Interviewer: The target is a DUF7352 domain-containing protein from Emilbogenvirinae, possibly just one domain of it: MTDNHTIWKFTILVEDEVEIAIRHGKFVRWLPHGDAVLRHQQIDGLQIDEHVIELWAVVEPHPGVVERRTVHVRGTGHPLGHVGEHIATLRDGIFVWHVFDQVPPTPRRLGSSKPDPRDVNPLASR

The starting binder is a nanobody, numbered sequentially rather than by an antibody scheme: QVQLVESGGGLVQPGRSLRLSCAASGYISDSTVMAWYRQAPGKQRELVASIFNLNTFRYADSVKGRFTISRDNGKNTVYLQMNSLKPEDTAVYYCNVRYYNYWGQGTQVTVSS

Structure prediction before any mutation:
């Protein structure tokens, strides 16, 4: 049912492993594209710079659903480990980041995609 | 100078839950990285969990599936829900902004059988 698909942007930090909550949507696939951005911000007069990666995914909007995806980032030449399927390789100045989706094992039934009980009521968990 | 006050620690039996809170004295953007750290006696402070943009998380391997970091939209409060607590989770827990050099007193969590 692709007529209810759309594209959402997800911004992550450059970290070896990041978990993403996809709220009110079912994940379909990552687009094979990403951008590296250096963000500048100030906290109480202290300048804080963060390297971020922007990724795009096809999703199916679905109110109340929360799905989790794990993404891994690796620099060239660094140990790979268990990273899953490649999403994109992108330049960040003199750095090159390789981004991977840790695809969960194929579920044996569709009900296994139910929201994590910890995320069923996000307002209550806050 | 932003001040961060941790609360919610205590003495609990293994398998129980605690919820830690971190109140900040000034505005902190949702796009600022907030994190929980912990330090056991004689050990270095370690990252437990971090949150960015309300929807992006990092967890230490030792707490994955048991701990959940969260933040109220627009509020200056960050939480750590700690389920299935183990004796090895015993530590002083601190919250902070990533790369910020000023620390609060933390909140003690003790898990003993």
């Amino acid at each position: 049912m692709t007529d209810n698909h759309t594209i959402w942007k997800f911004t992550i930090l450059v970290e070896d492993e990041v978990e993403i909550a996809i709220r009110h949507g079912k994940f379909v696939r990552w687009l094979p594209h990403g951008d590296a951005v250096l963000r500048h911000q100030q906290i109480d007069g202290l300048q804080i710079d963060e390297h971020v990666i922007e990724l795009w995914a096809v999703v199916e909007p679905h109110p109340g659903v929360v799905e989790r995806r794990t993404v891994h980032v690796r620099g060239t030449g660094h140990p790979l480990g268990h990273v899953g399927e490649h999403i994109a390789t992108l330049r960040d100045g003199i750095f090159v980041w390789h981004v991977f989706d840790q695809v969960p094992p194929t579920p044996r039934r569709l009900g296994s995609s139910k929201p994590d009980p910890r995320d069923v009521n996000p307002l209550a968990s806050r | 100078q932003v001040q961060l006050v941790e609360s919610g620690g205590g003495l609990v039996q293994p398998g129980r839950s605690l919820r830690l809170s971190c109140a900040a004295s000034g505005y902190i953007s949702d796009s600022t990285v907030m994190a929980w750290y912990r330090q056991a006696p004689g050990k270095q402070r370690e990252l437990v969990a971090s949150i960015f943009n309300l929807n992006t998380f990092r967890y230490a391997d030792s707490v994955k599936g048991r701990f959940t970091i969260s933040r109220d939209n627009g509020k200056n409060t960050v939480y750590l829900q700690m389920n299935s607590l183990k004796p090895e989770d015993t530590a002083v827990y601190y919250c902070n902004v990533r790369y910020y050099n000023y620390w609060g007193q933390g909140t003690q969590v003790t898990v003993s059988s």

Where does it sit?

Designer: On a site made mostly of strands. The binder's CDR2 lies along the target's Thr11 to Ala21, CDR1 reaches Arg39 and Gln41, and CDR3 touches Glu15 and Leu46. All structures and binding outcomes here are computed, with no experiment behind them.

Interviewer: The binder's Phe57, in CDR2, pairs backbones with the target's Glu19 and rests against Glu19 and Ala21. Is Phe57Tyr weaker or stronger?

Designer: Weaker, by prediction. Tyrosine keeps its Glu19 contacts, touches the target's Arg118 and hydrogen-bonds to Arg23, but leaves Ala21. This spot may prefer a wholly nonpolar ring. Phe57 stays.

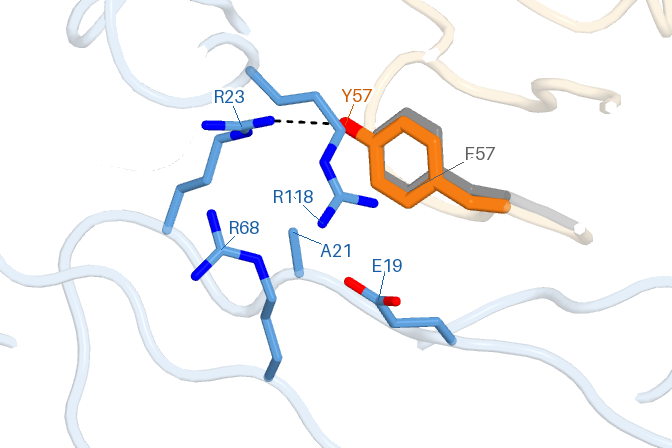
Phe57Tyr near the target's Glu19, Ala21, Arg23 and Arg118, with the old side chain gray, the new one orange and target residues blue. The close-ups each come from a single predicted structure, whose polar contacts are dashed; the discussion ignores those that don't recur across predictions.

Interviewer: Asn53 in CDR2 only grazes the target's Thr11, and Tyr99 in CDR3 brushes Leu46, Ile48, Asp49 and Glu50. What's the verdict on Asn53Gln with Tyr99Phe?

Designer: Looser in the model, so both are dropped. The new side chains make only glancing contacts. The binder's Tyr100 gains contact with the target's Ile48, but CDR1 loses hydrogen bonds to Arg39 and Gln41. That may be the cost, though neither mutation can be singled out.

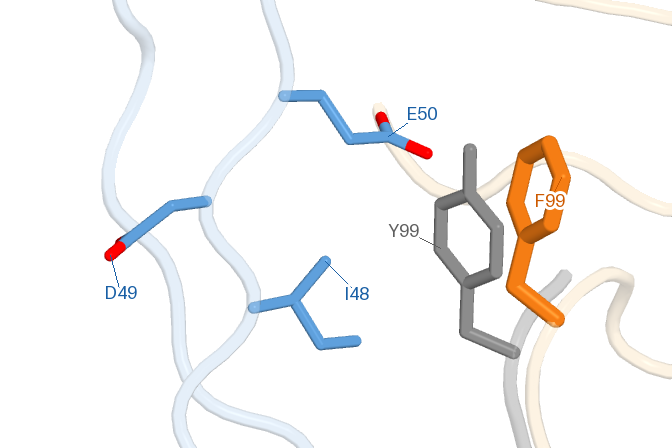
Tyr99Phe beside the target's Ile48, Asp49 and Glu50.

Interviewer: Thr32 in CDR1 hydrogen-bonds to the target's Gln41. Arg58 in CDR2 lies against Glu15 and forms salt bridges with it and Asp16. Does Thr32Tyr with Arg58Lys gain or lose affinity?

Designer: It gains predicted affinity and becomes the parent sequence. Tyr32 spreads across the target's Gln41, Gln42 and Ile48 and hydrogen-bonds to the Gln42 backbone. Lys58 keeps only the Asp16 bridge, while the binder's Ser31 lets go of Arg39 and its Thr56 leaves Ile12. The ring's broad contact plausibly outweighs those losses, but the pair shares the credit.

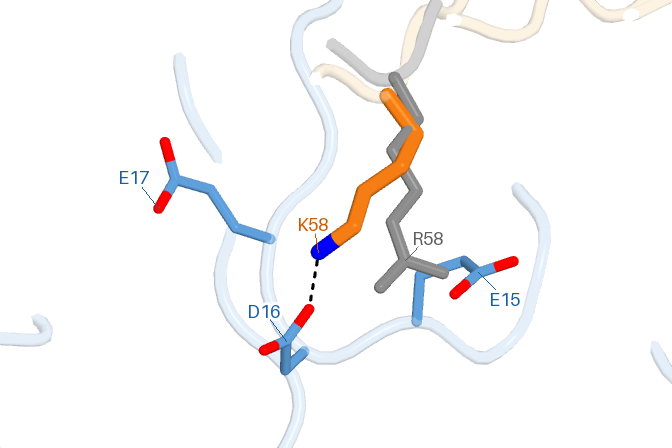
Arg58Lys beside the target's Glu15, Asp16 and Glu17.

Interviewer: Ser31 in CDR1 now hydrogen-bonds to the target's Gln41 through both backbone and side chain. Does Ser31Gly hurt or help?

Designer: It hurts predicted binding badly, so Ser31 stays. The backbone bond survives and the binder's Thr56 regains Ile12, but the side-chain bond is gone. Glycine offers no polar contact in its place and may also make the loop too flexible.

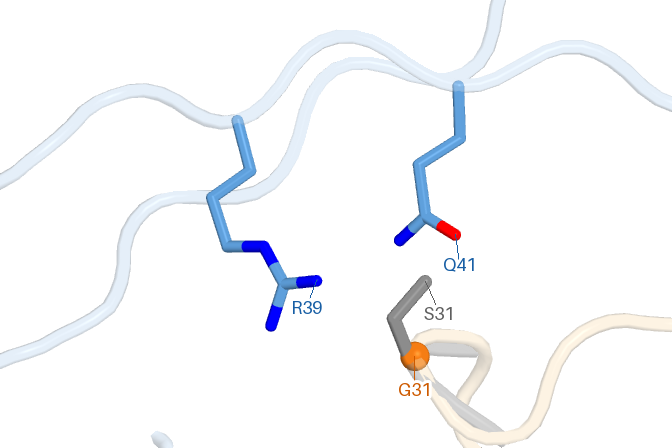
Ser31Gly near the target's Arg39 and Gln41, with the old binder laid onto the new pose.

Interviewer: Phe52 in CDR2 nestles against the target's Thr11, Ile12, Leu13 and Val52. Weaker or stronger with Phe52Val?

Designer: Far weaker in the prediction, and it's discarded. The model can't place this variant reliably, so I can't describe new contacts. Valine is hydrophobic too, but probably too short to cover that largely nonpolar patch.

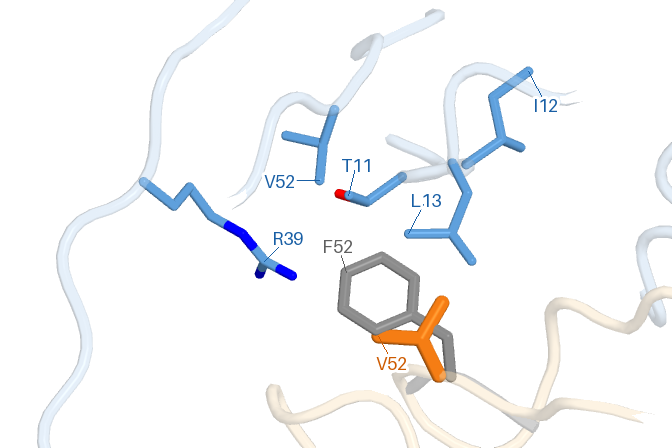
Phe52Val with the target's Thr11, Ile12, Leu13, Arg39 and Val52.

Interviewer: Back to Phe57, which lies on the target's Glu19 and Ala21. Tighter, looser or the same with Phe57Asn?

Designer: Much looser, as modelled, with no trustworthy bound arrangement. A small polar amide presumably can't replace the ring's surface, which may shelter the backbone pairing with Glu19. We keep Phe57.

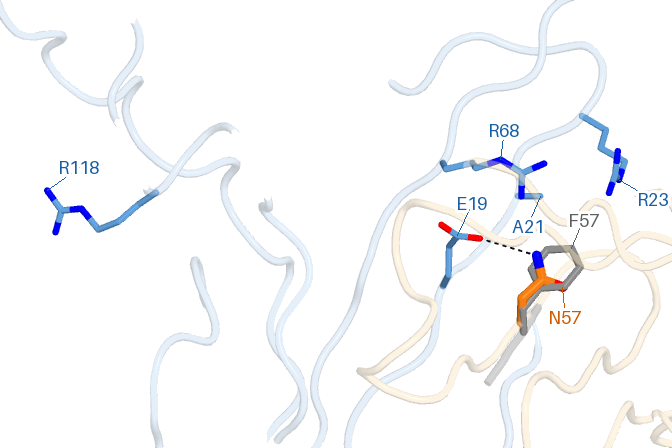
Phe57Asn near the target's Glu19, Ala21 and Arg23.

Interviewer: Asn55 in CDR2 touches the target's Ala21, and their backbones hydrogen-bond. Does Asn55Tyr gain or lose affinity?

Designer: It gains, computationally, and joins the parent sequence. Tyr55 preserves the Ala21 pairing, leans on the target's Phe10 and hydrogen-bonds to the Thr11 backbone. The binder's Thr56 trades Ile20 for Ile12 and also bonds to that backbone. Tyrosine likely suits the spot because it offers both an aromatic face and a polar tip.

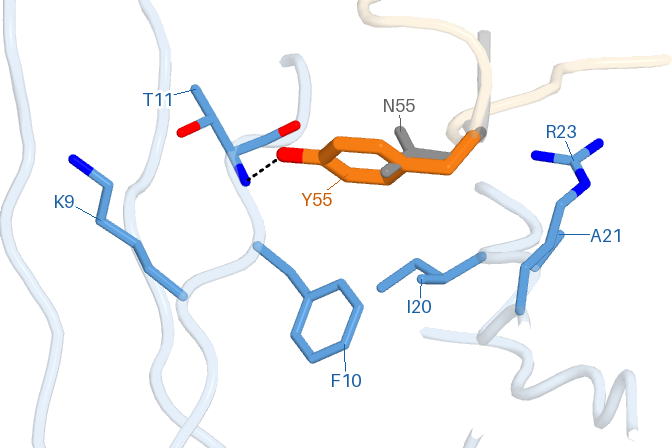
Asn55Tyr among the target's Phe10, Thr11, Ile20 and Ala21.

Interviewer: Leu54 in CDR2 hydrogen-bonds through its backbone to the target's Arg23, and Phe57 still lies on Glu19 and Ala21. Does Leu54Tyr with Phe57His hurt or help?

Designer: It's predicted to hurt, and neither is kept. Tyr54 loses that bond and hardly reaches Arg23. His57 retains the backbone pairing and Ala21 contact, adding a hydrogen bond to Glu19. Either the lost bond or the more polar ring could be responsible.

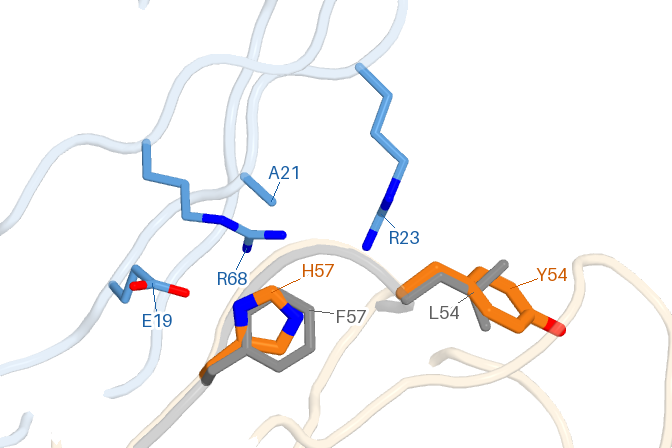
Phe57His and Leu54Tyr near the target's Glu19, Ala21 and Arg23.

Interviewer: Tyr32 covers the target's Gln41, Gln42 and Ile48 and bonds to the Gln42 backbone. Is Tyr32Ile weaker or stronger?

Designer: Weaker in the model, so Tyr32 stays. Isoleucine touches only Gln41, and the binder's Arg98 loses a salt bridge to the target's Glu50. Hydrophobicity alone seems insufficient here without tyrosine's reach and hydroxyl.

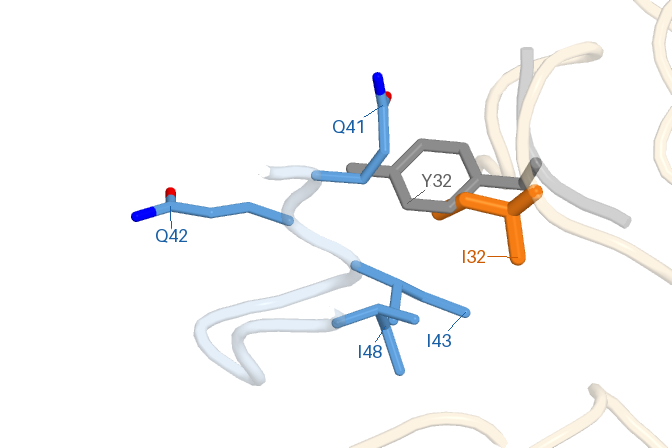
Tyr32Ile beside the target's Gln41, Gln42, Ile43 and Ile48.

Interviewer: Ile28 in CDR1 has no consistent contact with the target. Your verdict on Ile28Ser?

Designer: Looser, by prediction, and it's set aside. Serine makes no lasting contact either, but the binder's Val2 loses the target's Ile43 and Asp44, and Ser31 loses its backbone bond to Gln41. The binder's Lys58 gains contact with Glu15, while its Asp61 nears the like-charged Glu17. Ile28 may hold CDR1 and the N-terminus in position.

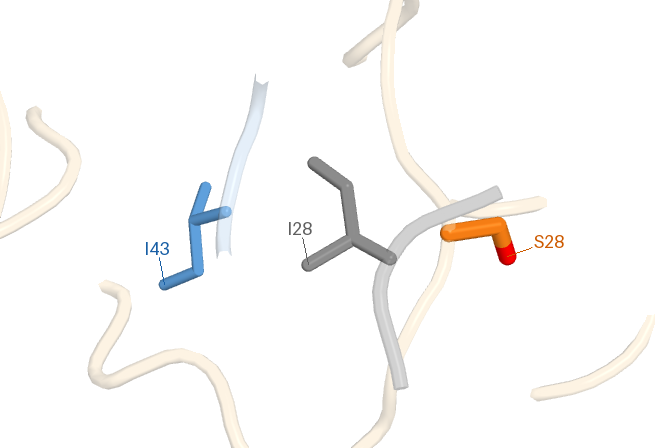
Ile28Ser with the target's Ile43.

Interviewer: Tyr55 sits against the target's Phe10 and bonds to the backbones of Thr11 and Ala21. Does Tyr55Lys gain or lose affinity?

Designer: It loses a great deal of predicted affinity, and no dependable pose emerges. Lysine lacks the ring, and its charge may sit poorly near the target's Lys9 and Arg23. Tyr55 remains.

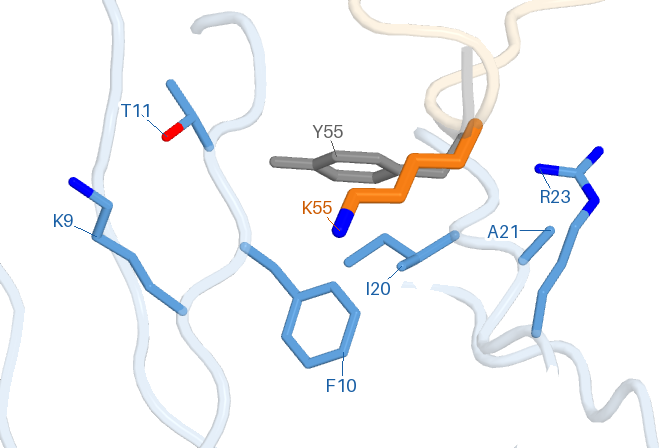
Tyr55Lys near the target's Lys9, Phe10, Thr11, Ala21 and Arg23, with the variant laid onto the earlier design's pose.

Interviewer: Lys58 forms a salt bridge with the target's Asp16. Does Lys58Tyr hurt or help?

Designer: Neither; predicted binding is about the same, and the parent sequence keeps lysine. Tyrosine gives up the bridge and lies against the target's Glu15. That packing may compensate, which suggests the positive charge is dispensable.

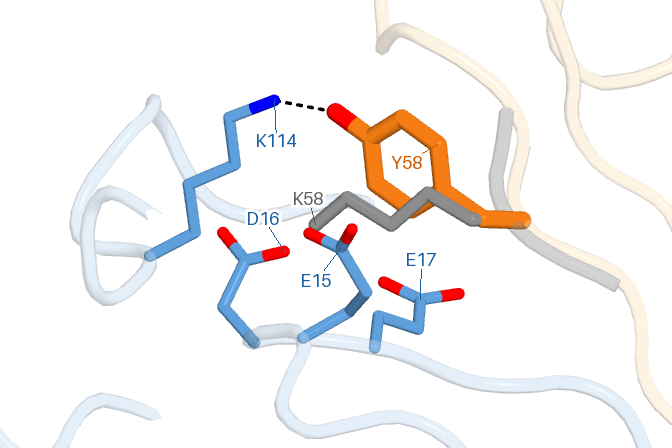
Lys58Tyr near the target's Glu15, Asp16 and Glu17, with the old binder laid onto the new pose.

Interviewer: Thr56 in CDR2 contacts the target's Ile12 and Val18 and hydrogen-bonds to the Thr11 backbone. Weaker or stronger with Thr56Trp?

Designer: Weaker, as computed, so it isn't kept. Tryptophan touches the target's Ile12, Leu13, Glu15 and Val18 and bonds to the Leu13 backbone instead. The binder's Tyr55 and Lys58 add contacts too. The contacts don't explain the decline; perhaps the bulky ring strains the fit.

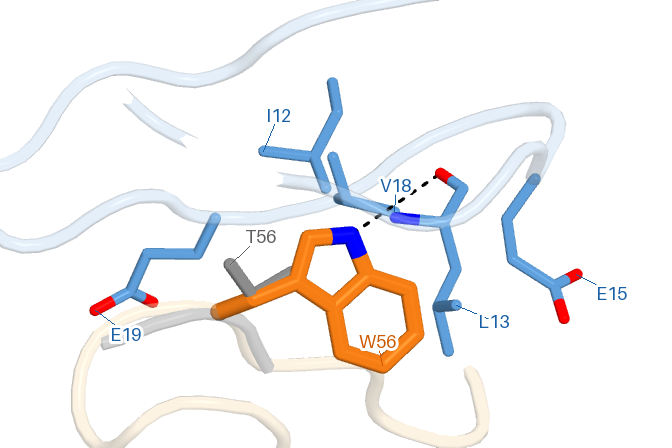
Thr56Trp among the target's Ile12, Leu13, Glu15 and Val18, with the old binder laid onto the new pose.

Interviewer: From the same threonine, with those same contacts, what's the verdict on Thr56Val?

Designer: Tighter in the prediction, and it enters the parent sequence. Valine gives up the Thr11 bond but stays on the target's Ile12 and Val18, while the binder's Lys58 gains packing and a salt bridge with Glu15. Valine is threonine's shape with a methyl for the hydroxyl, which probably suits these nonpolar neighbors without crowding them.

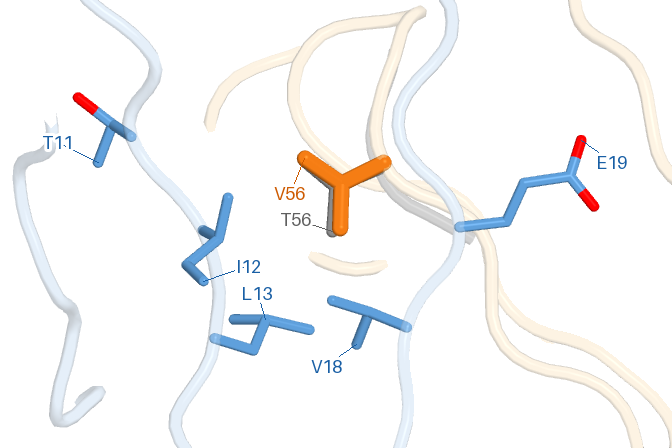
Thr56Val with the target's Thr11, Ile12, Leu13 and Val18.

Interviewer: Tyr55 now rests on the target's Phe10 and Ala21, still bonding to the Thr11 and Ala21 backbones. Does Tyr55Gly gain or lose affinity?

Designer: It loses heavily in the model, so Tyr55 stays. Only the Ala21 backbone pairing survives there. The binder's Val2 slips off the target's Ile43 and Asp44, its Phe52 leaves the target's Val52, and its Asp61 approaches the like-charged Glu17. The ring apparently helps seat the whole nanobody.

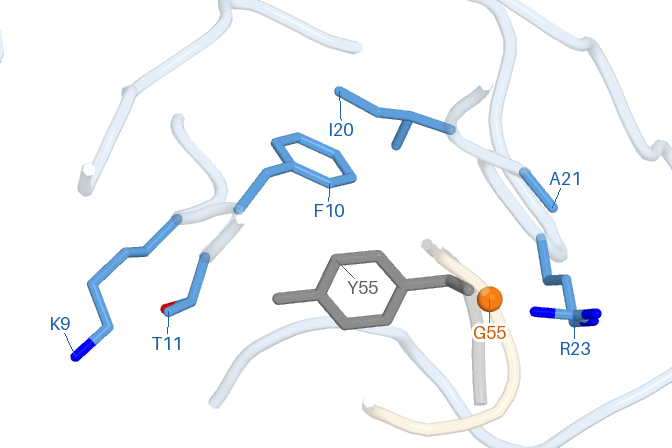
Tyr55Gly near the target's Phe10, Thr11, Ile20 and Ala21.

Interviewer: Ser31 still holds the target's Gln41 by backbone and side chain. Does Ser31Asp hurt or help?

Designer: Neither, as far as the prediction goes, and serine is retained. Aspartate keeps the backbone bond and swaps the side-chain bond for packing and a salt bridge with the target's Arg39. One polar contact seems to substitute for another, which glycine couldn't offer.

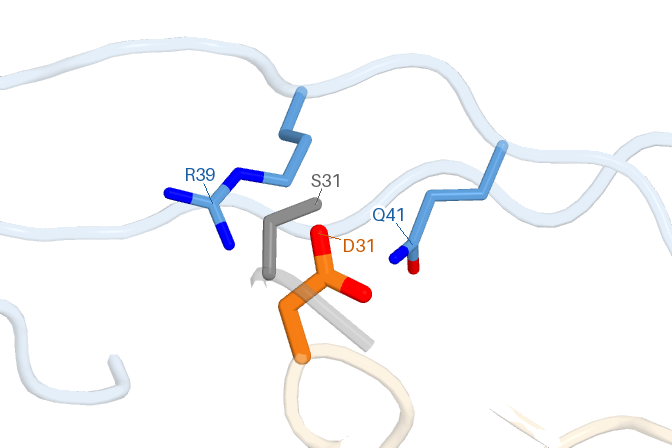
Ser31Asp beside the target's Arg39 and Gln41.

Interviewer: Which design comes out best overall?

Designer: The one carrying Thr32Tyr, Asn55Tyr, Thr56Val and Arg58Lys. It has a confidently modelled interface and is predicted to bind far better than the start: QVQLVESGGGLVQPGRSLRLSCAASGYISDSYVMAWYRQAPGKQRELVASIFNLYVFKYADSVKGRFTISRDNGKNTVYLQMNSLKPEDTAVYYCNVRYYNYWGQGTQVTVSS

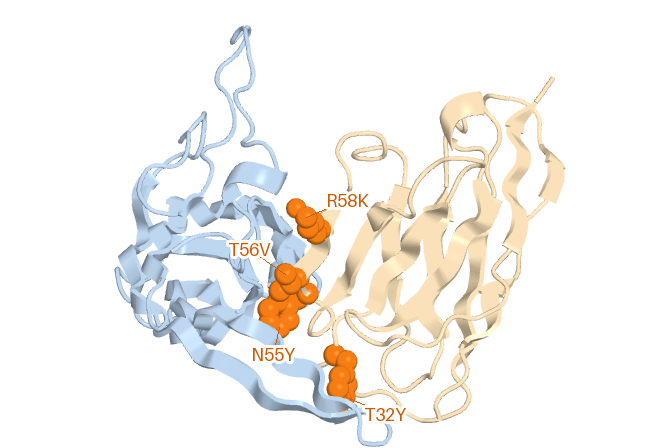
The final complex, with the target pale blue, the binder pale orange and side chains that differ from the start as orange spheres.

Interviewer: So what does this target want from a binder?

Designer: The predictions favor a CDR2 that pairs backbones with the target's Glu19 and Ala21 and covers the neighboring nonpolar surface. That means phenylalanine at binder positions 52 and 57, tyrosine at 55 to reach the target's Phe10 and Thr11, and a compact valine at 56 against Ile12 and Val18. Position 58 accepts lysine or tyrosine.

In CDR1, they favor tyrosine at 32 along the target's Gln41 and Gln42, serine or aspartate at 31, and isoleucine at 28 as likely support. The final model also has the binder's N-terminus and Tyr100 around the target's Ile43 and Asp44, with Arg98 and Lys64 bridging to its glutamates, though those positions are untested.

The predictions argue against replacing the aromatic rings at 32, 52, 55 and 57 with smaller or charged groups, against glycine at 31, and against bulk at 56. Extra contacts alone are a poor guide here, since fit and chemistry appear to matter more.